Scientist: The site on this acetyltransferase mixes acidic and basic side chains with exposed hydrophobic ones, so an antibody has to cover greasy surface without stranding charges away from water.

The target is: MFLQHKGTNELVEILDMATLYDPCQKRVMGRSHAGEEMQEPESYLKFEMAFPSGESLPLCWIDPDYRVREKSGKELTYKG

The starting Fv is: VH: QVQLVQSGAEVKKPGASVKVSCKASGYTFTSHAIHWVRQAPGQGLEWMGYIYINSGLADYNEKFKGKATMTSDTSASTAYMELSSLRSDDTAVYYCARESRRQNGFAYWGQGTTVTVSS VL: DIVMTQSPSTLSASVGDRVTITCKASQSVNILLAWYQQKPGKAPKLLISDATKLQSGVPSRFSGSGSGTEFTLTISSLQPDDFATYFCQQGYDLPDTFGQGTKLEIK

Predicted starting complex, target first:
């Protein structure tokens, strides 16, 4: 799977999908595809990533309290 | 040059509250999270949580839910942490920190704010 | 919570010695392990990120190794300026957790 870094628009190959889906992990290992194939893997902050379409990542991948907030009828709204 | 400058030392009585500030400069404040770390006298470091400034999303260590409230004022480039219902075991140095973008670690730290809770 | 256990708790060594500090995680943290130096009255200083990546301005006598559950900080030739307490920290799984610290005392 590829995600896009919001600040640089670089495409990042996700190296561990289980980490991506786990909201208890703020980072995911990825490899930038900014031209050279020899890029070293780095740990990317999930809240700096988006789908290549520009859509934000699902809250359930980022927020450990996602289920608690949904049950209370309160929703955390991102400011940007 | 990235700087985090914290508010000064506080002396409080049990049951009071305190609000510590962390003013950021040298980078785009809204593009990063601010973390809070405490250190009790003679003790190790304890991660309290973070706030991602752009969204206002805060995630807390379970130990500090209900004790700490993390907020920010983007117009002042300042993050805040409020501690409520202070007890003597809340006596510590409180640090703000900014994490590195591509690597695990806190590359930038405030100078620390000593909060002393005594009767 | 992932428990980070450092050893030794206190280490006495002489200038010029090679010293090694170990950090063990209760479960895998991949490479998301950092090392800090802290001197009395000062904020921690990041030395090593992602287990092995030396930070800018940190002397090359410092190095890190390991992955998964066991990590090592090495000082190849101890200098007087290295007297401090050292902490490891995982950022793999929330909450972030620190080791209890290793106090390095110079003989």
């Amino acid at each position: 799977m590829f995600l896009q870094h919001k600040g640089t628009n670089e495409l990042v190959e996700i190296l561990d999908m289980a980490t991506l889906y786990d909201p208890c992990q703020k980072r995911v290992m990825g490899r930038s595809h900014a031209g050279e194939e020899m890029q070293e893997p780095e740990s990317y902050l999930k809240f700096e990533m988006a789908f290549p379409s520009g859509e934000s990542l699902p809250l359930c991948w980022i927020d450990p309290d996602y289920r608690v907030r949904e049950k209370s009828g309160k929703e955390l709204t991102y400011k940007g | 040059q990235v700087q985090l400058v914290q508010s000064g030392a506080e002396v409080k009585k049990p049951g009071a509250s305190v609000k510590v500030s962390c003013k950021a400069s040298g980078y785009t404040f809204t593009s990063h999270a601010i973390h809070w770390v405490r250190q009790a006298p003679g003790q190790g470091l304890e991660w309290m949580g973070y706030i991602y400034i752009n969204s206002g999303l805060a995630d807390y260590n379970e130990k500090f839910k209900g004790k700490a409230t993390m907020t920010s004022d983007t117009s002042a480039s300042t993050a805040y942490m409020e501690l409520s219902s202070l007890r003597s075991d809340d006596t510590a140095v409180y640090y703000c920190a900014r994490e590195s973008r591509r690597q695990n670690g806190f590359a930038y730290w405030g100078q620390g704010t000593t909060v002393t809770v005594s009767s | 919570d992932i428990v980070m256990t450092q050893s030794p708790s206190t280490l006495s060594a002489s200038v010029g010695d090679r010293v090694t500090i170990t950090c063990k995680a209760s479960q895998s943290v991949n490479i998301l392990l950092a090392w800090y130096q802290q001197k009395p009255g000062k904020a921690p200083k990041l030395l090593i990120s992602d287990a092995t990546k030396l930070q800018s301005g940190v002397p090359s006598r410092f190095s890190g190794s390991g992955s998964g559950t066991e990590f090592t900080l090495t000082i190849s030739s101890l200098q007087p300026d290295d007297f401090a307490t050292y902490f490891c920290q995982q950022g793999y799984d929330l909450p972030d957790t620190f080791g209890q610290g290793t106090k390095l005392e110079i003989k």

How do we judge a replacement?

Colleague: Its effect is inferred from a modelled complex, so structures and outcomes alike are computed, not measured. Each step is compared with the template, the best design so far. HC and LC mark the binder's heavy and light chains, each numbered sequentially.

Scientist: What does HC Q103E do in CDR-H3?

Colleague: It underperforms in silico. The glutamine has a backbone hydrogen bond with target R27, and the glutamate variant cannot be placed reliably. An acid near arginine sounds attractive, but burying it may cost more than the pairing returns.

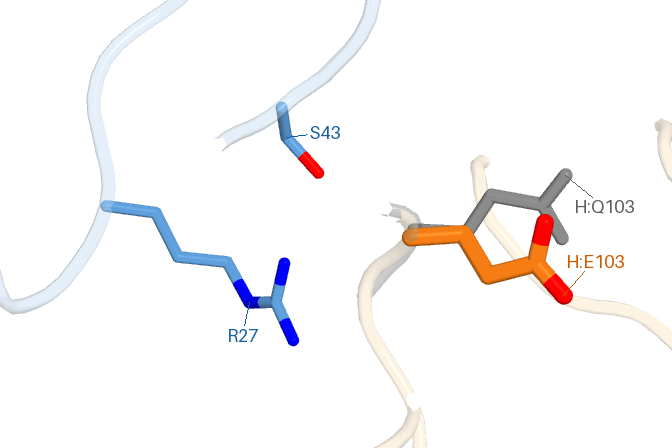
HC Q103E near target R27 and S43, with the old side chain gray, the new one orange and target residues blue. Here and below, any dashes link polar atoms that lie close in one sampled model; the description keeps to bonds found in a majority of the models.

Scientist: And HC E99D, in the same loop?

Colleague: This also underperforms. The glutamate forms salt bridges with target K26 and R27 and rests against L45. With aspartate the binding geometry is uncertain, perhaps because the same charge on a shorter arm cannot reach.

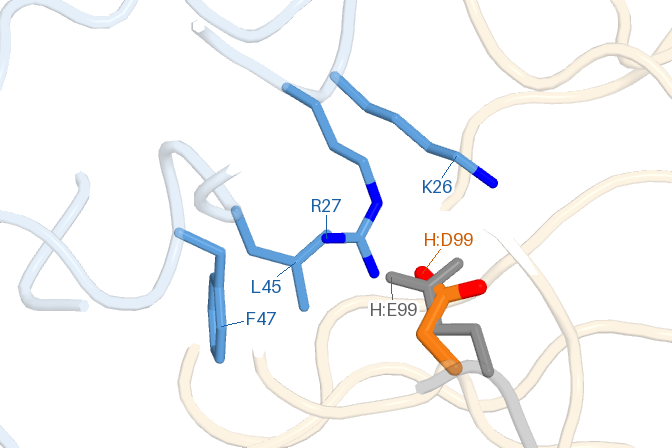
HC E99D with target K26, R27, L45 and F47.

Scientist: What about HC Y52I in CDR-H2?

Colleague: It outperforms the start in silico and becomes the template. Both side chains lie against target F47, and HC Y50 gains a contact with target K26. A compact, branched hydrophobe may fit beside that ring more easily than tyrosine.

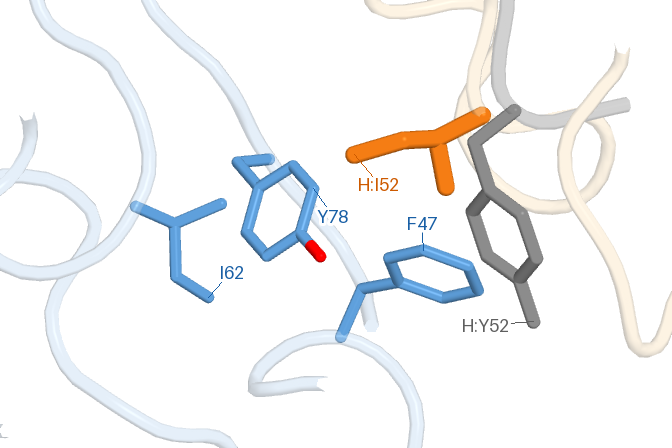
HC Y52I with target F47, I62 and Y78.

Scientist: How does HC H32I fare in CDR-H1?

Colleague: It comes out about level, so histidine stays. Histidine only grazes target F47 and E48, whereas isoleucine settles against L45 and F47. However, HC Y50 loses target K26 and HC D59 loses target P64, which may cancel the gain.

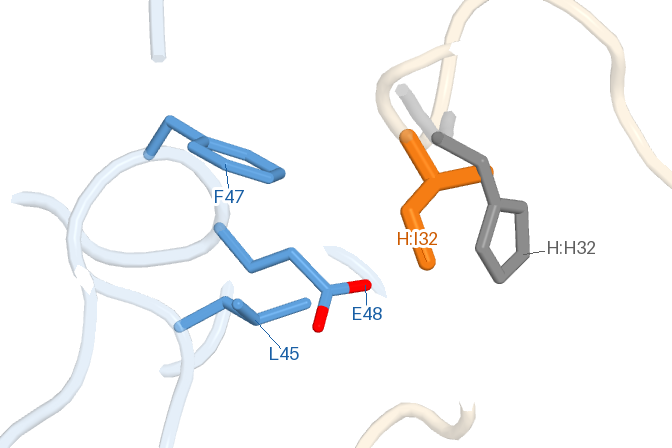
HC H32I with target L45, F47 and E48.

Scientist: Back in CDR-H3, what happens with HC R102Q?

Colleague: It underperforms by a wide margin. The arginine bridges to target E10 and E42, lies along E42 and Y44, and hydrogen-bonds with Y44 and, through the backbone, S43. Glutamine yields no dependable arrangement, plausibly because it lacks the charge and length this acidic patch calls for.

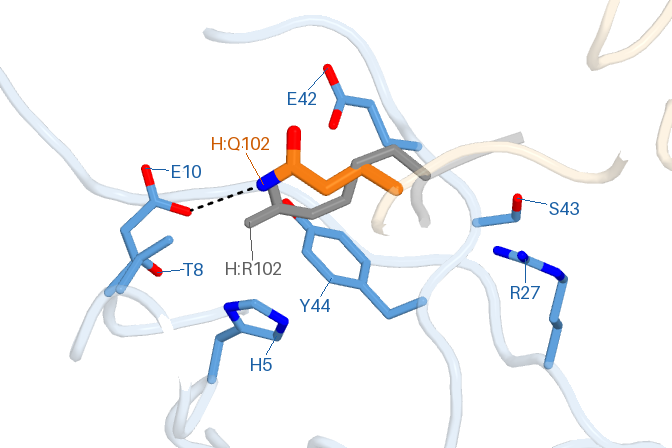
HC R102Q with target E10, E42, S43, Y44 and their neighbours.

Scientist: And HC N104E, further along the loop?

Colleague: In silico, it underperforms. Asparagine skims target K26, R27 and S43, while glutamate forms salt bridges with K26 and R27. Other contacts appear too, including a bridge from HC D59 to target R69, but HC R102 loses its hydrogen bond to target Y44, and HC Y50 and D59 lose some packing. Those losses, or the cost of desolvating a charge, may outweigh the new bridges.

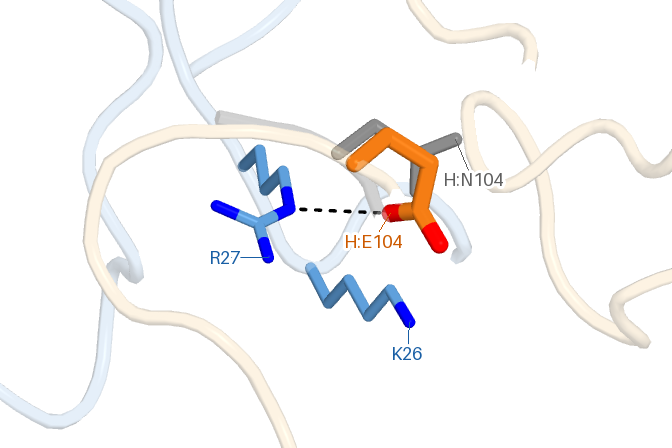
HC N104E with target K26 and R27.

Scientist: What does an aromatic ring do, as in HC E99Y?

Colleague: That variant underperforms heavily. In this template the glutamate sits against target L45, and with tyrosine the complex is unresolved. Taken with the aspartate result, this suggests that both size and charge matter here.

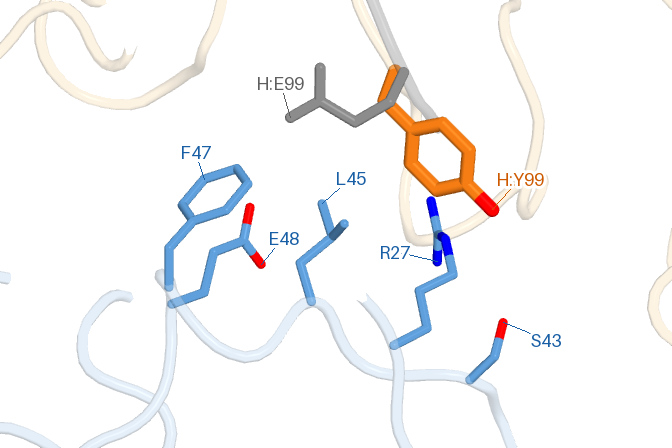
HC E99Y overlaid on the template's pose, with target R27, S43, L45, F47 and E48.

Scientist: How about HC R101S, also in CDR-H3?

Colleague: It outperforms the template and is carried forward. The arginine contacts target H5 and forms a salt bridge with E48. Serine hydrogen-bonds to E48 instead and keeps the backbone bond with target R27, although HC Y50 loses target K26 and HC R102 loses a backbone bond to target S43. A small polar group may satisfy the acid without immobilizing a long, flexible side chain.

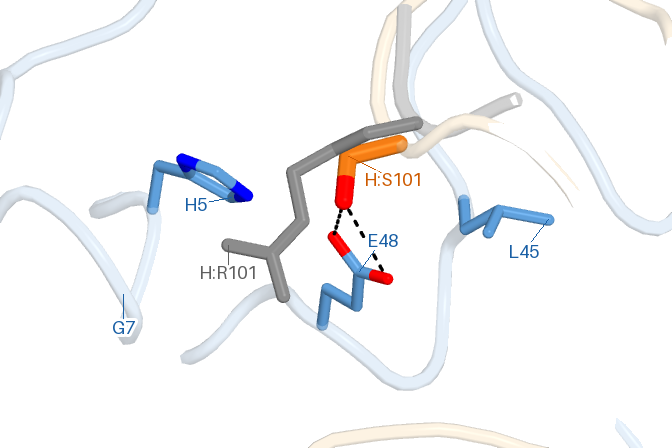
HC R101S with target H5, G7, L45 and E48.

Scientist: And HC I52A, back in CDR-H2?

Colleague: Alanine underperforms sharply in silico. It has no persistent contact where isoleucine meets target F47, and new contacts from HC L57 and LC L94 apparently don't compensate. The position seems to need hydrophobic bulk, with isoleucine's shape suiting it better than tyrosine's.

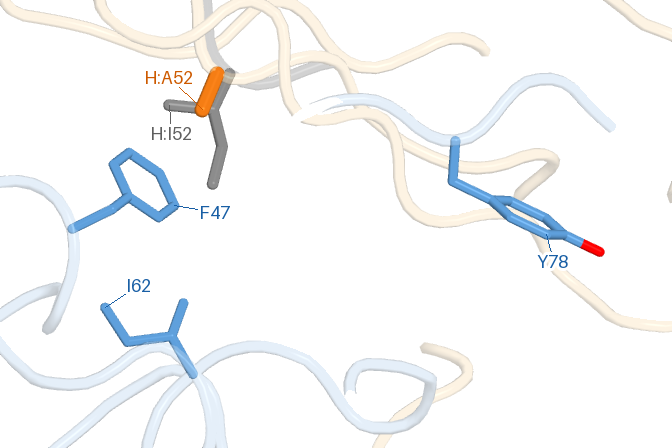
HC I52A with target F47, I62 and Y78.

Scientist: What does LC D93S do in CDR-L3?

Colleague: It roughly ties, and aspartate stays. The aspartate sits near target D22, a like charge. Serine removes that pairing and just brushes target C24 and Q25, while LC L94 gains target P64. The repulsion therefore seems to cost little.

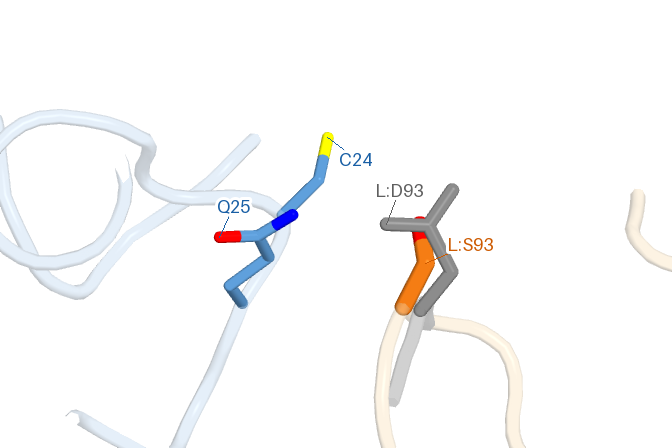
LC D93S with target C24 and Q25.

Scientist: And LC G91W, in that same loop?

Colleague: Tryptophan underperforms greatly. Glycine makes only glancing contact with target K26, and the variant has no trustworthy placement. There is probably no room for so large a ring.

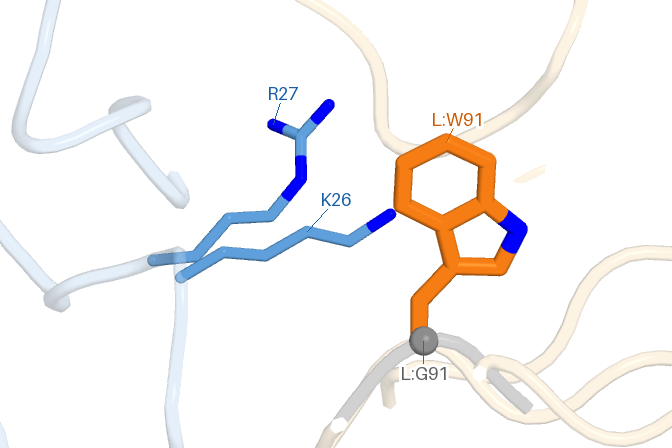
LC G91W overlaid on the template's pose, with target K26 and R27.

Scientist: What happens with HC N104R?

Colleague: It underperforms severely in silico. The asparagine lightly touches target R27 and S43, and arginine leaves the docking uncertain. A long cation may crowd or repel target K26 and R27. Since glutamate also fares worse, neither charge seems welcome here.

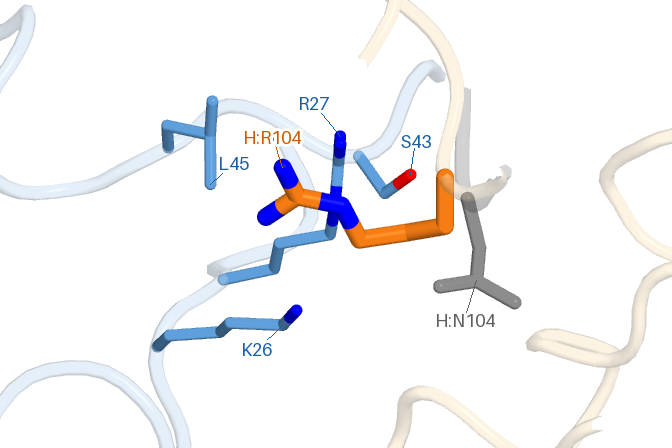
HC N104R overlaid on the template's pose, with target K26, R27, S43 and L45.

Scientist: And HC N104H?

Colleague: That is on a par with the template and isn't kept. Histidine skims target R27 and S43 as asparagine does, and added contacts from HC Y50 and LC L94 bring no clear benefit. A largely neutral, polar side chain appears to be tolerated.

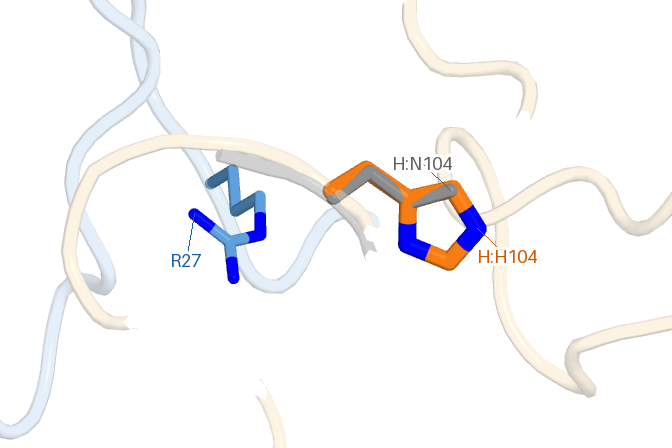
HC N104H with target R27.

Scientist: How does LC L94M fare in CDR-L3?

Colleague: The result is about even, so leucine remains. Both touch target C24 and pair with its backbone, and methionine also reaches target K26 and P64. Contacts grow elsewhere, but HC E99 loses its salt bridge to target K26, possibly offsetting them.

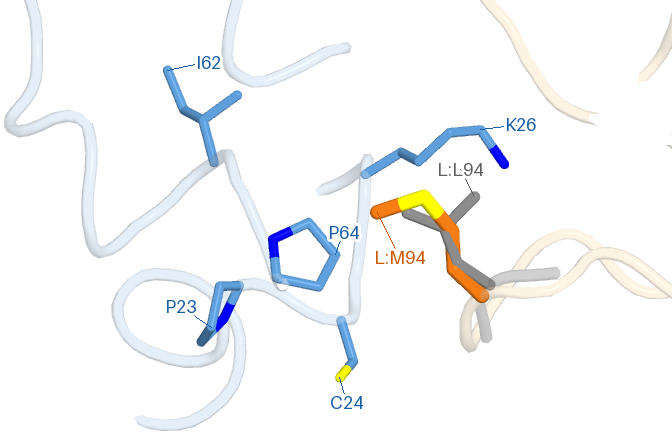
LC L94M with target P23, C24, K26, I62 and P64.

Scientist: What about HC S100L in CDR-H3?

Colleague: Leucine outperforms serine in silico and enters the template. Both make the same backbone hydrogen bond with target R27, so the contacts don't explain the gain.

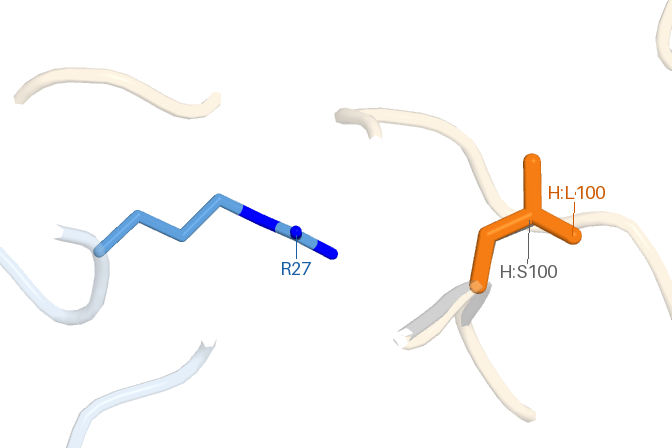
HC S100L with target R27.

Scientist: Which design is best overall?

Colleague: The one carrying HC Y52I, S100L and R101S. It far outperforms the start in silico, and its interface is predicted with confidence.

Its sequence is: VH: QVQLVQSGAEVKKPGASVKVSCKASGYTFTSHAIHWVRQAPGQGLEWMGYIIINSGLADYNEKFKGKATMTSDTSASTAYMELSSLRSDDTAVYYCARELSRQNGFAYWGQGTTVTVSS VL: DIVMTQSPSTLSASVGDRVTITCKASQSVNILLAWYQQKPGKAPKLLISDATKLQSGVPSRFSGSGSGTEFTLTISSLQPDDFATYFCQQGYDLPDTFGQGTKLEIK

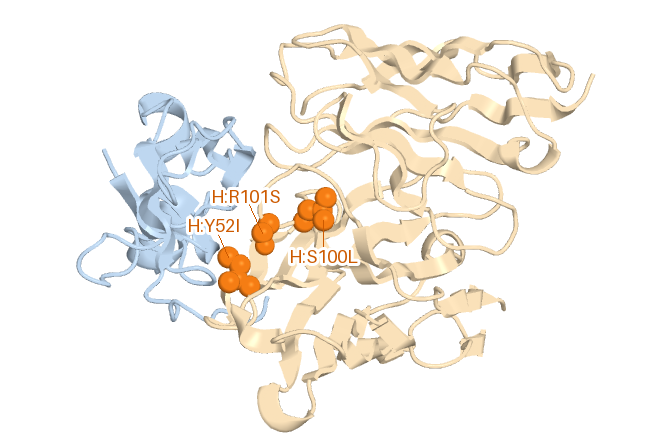
The whole final complex, with the target pale blue, the binder pale orange and side chains that differ from the start as orange spheres.

Scientist: So what does this target want from a binder?

Colleague: The predictions favor long, complementary charges in CDR-H3: HC E99 for target K26 and R27, and HC R102 for target E10 and E42. Between them they favor leucine at HC 100 and a small hydrogen-bonding serine at HC 101, facing target E48. Target F47 takes a medium-sized hydrophobe at HC 52, alongside HC A33 and Y50. In the modelled complex, LC L94 pairs with the backbone of target C24, and LC D96 bridges to target K26.

The predictions disfavor a shorter or aromatic side chain at HC 99, losing the arginine at HC 102, an acid at HC 103, either charge at HC 104, alanine at HC 52 and a large ring at LC 91. Extra contacts alone are no guarantee of better predicted binding.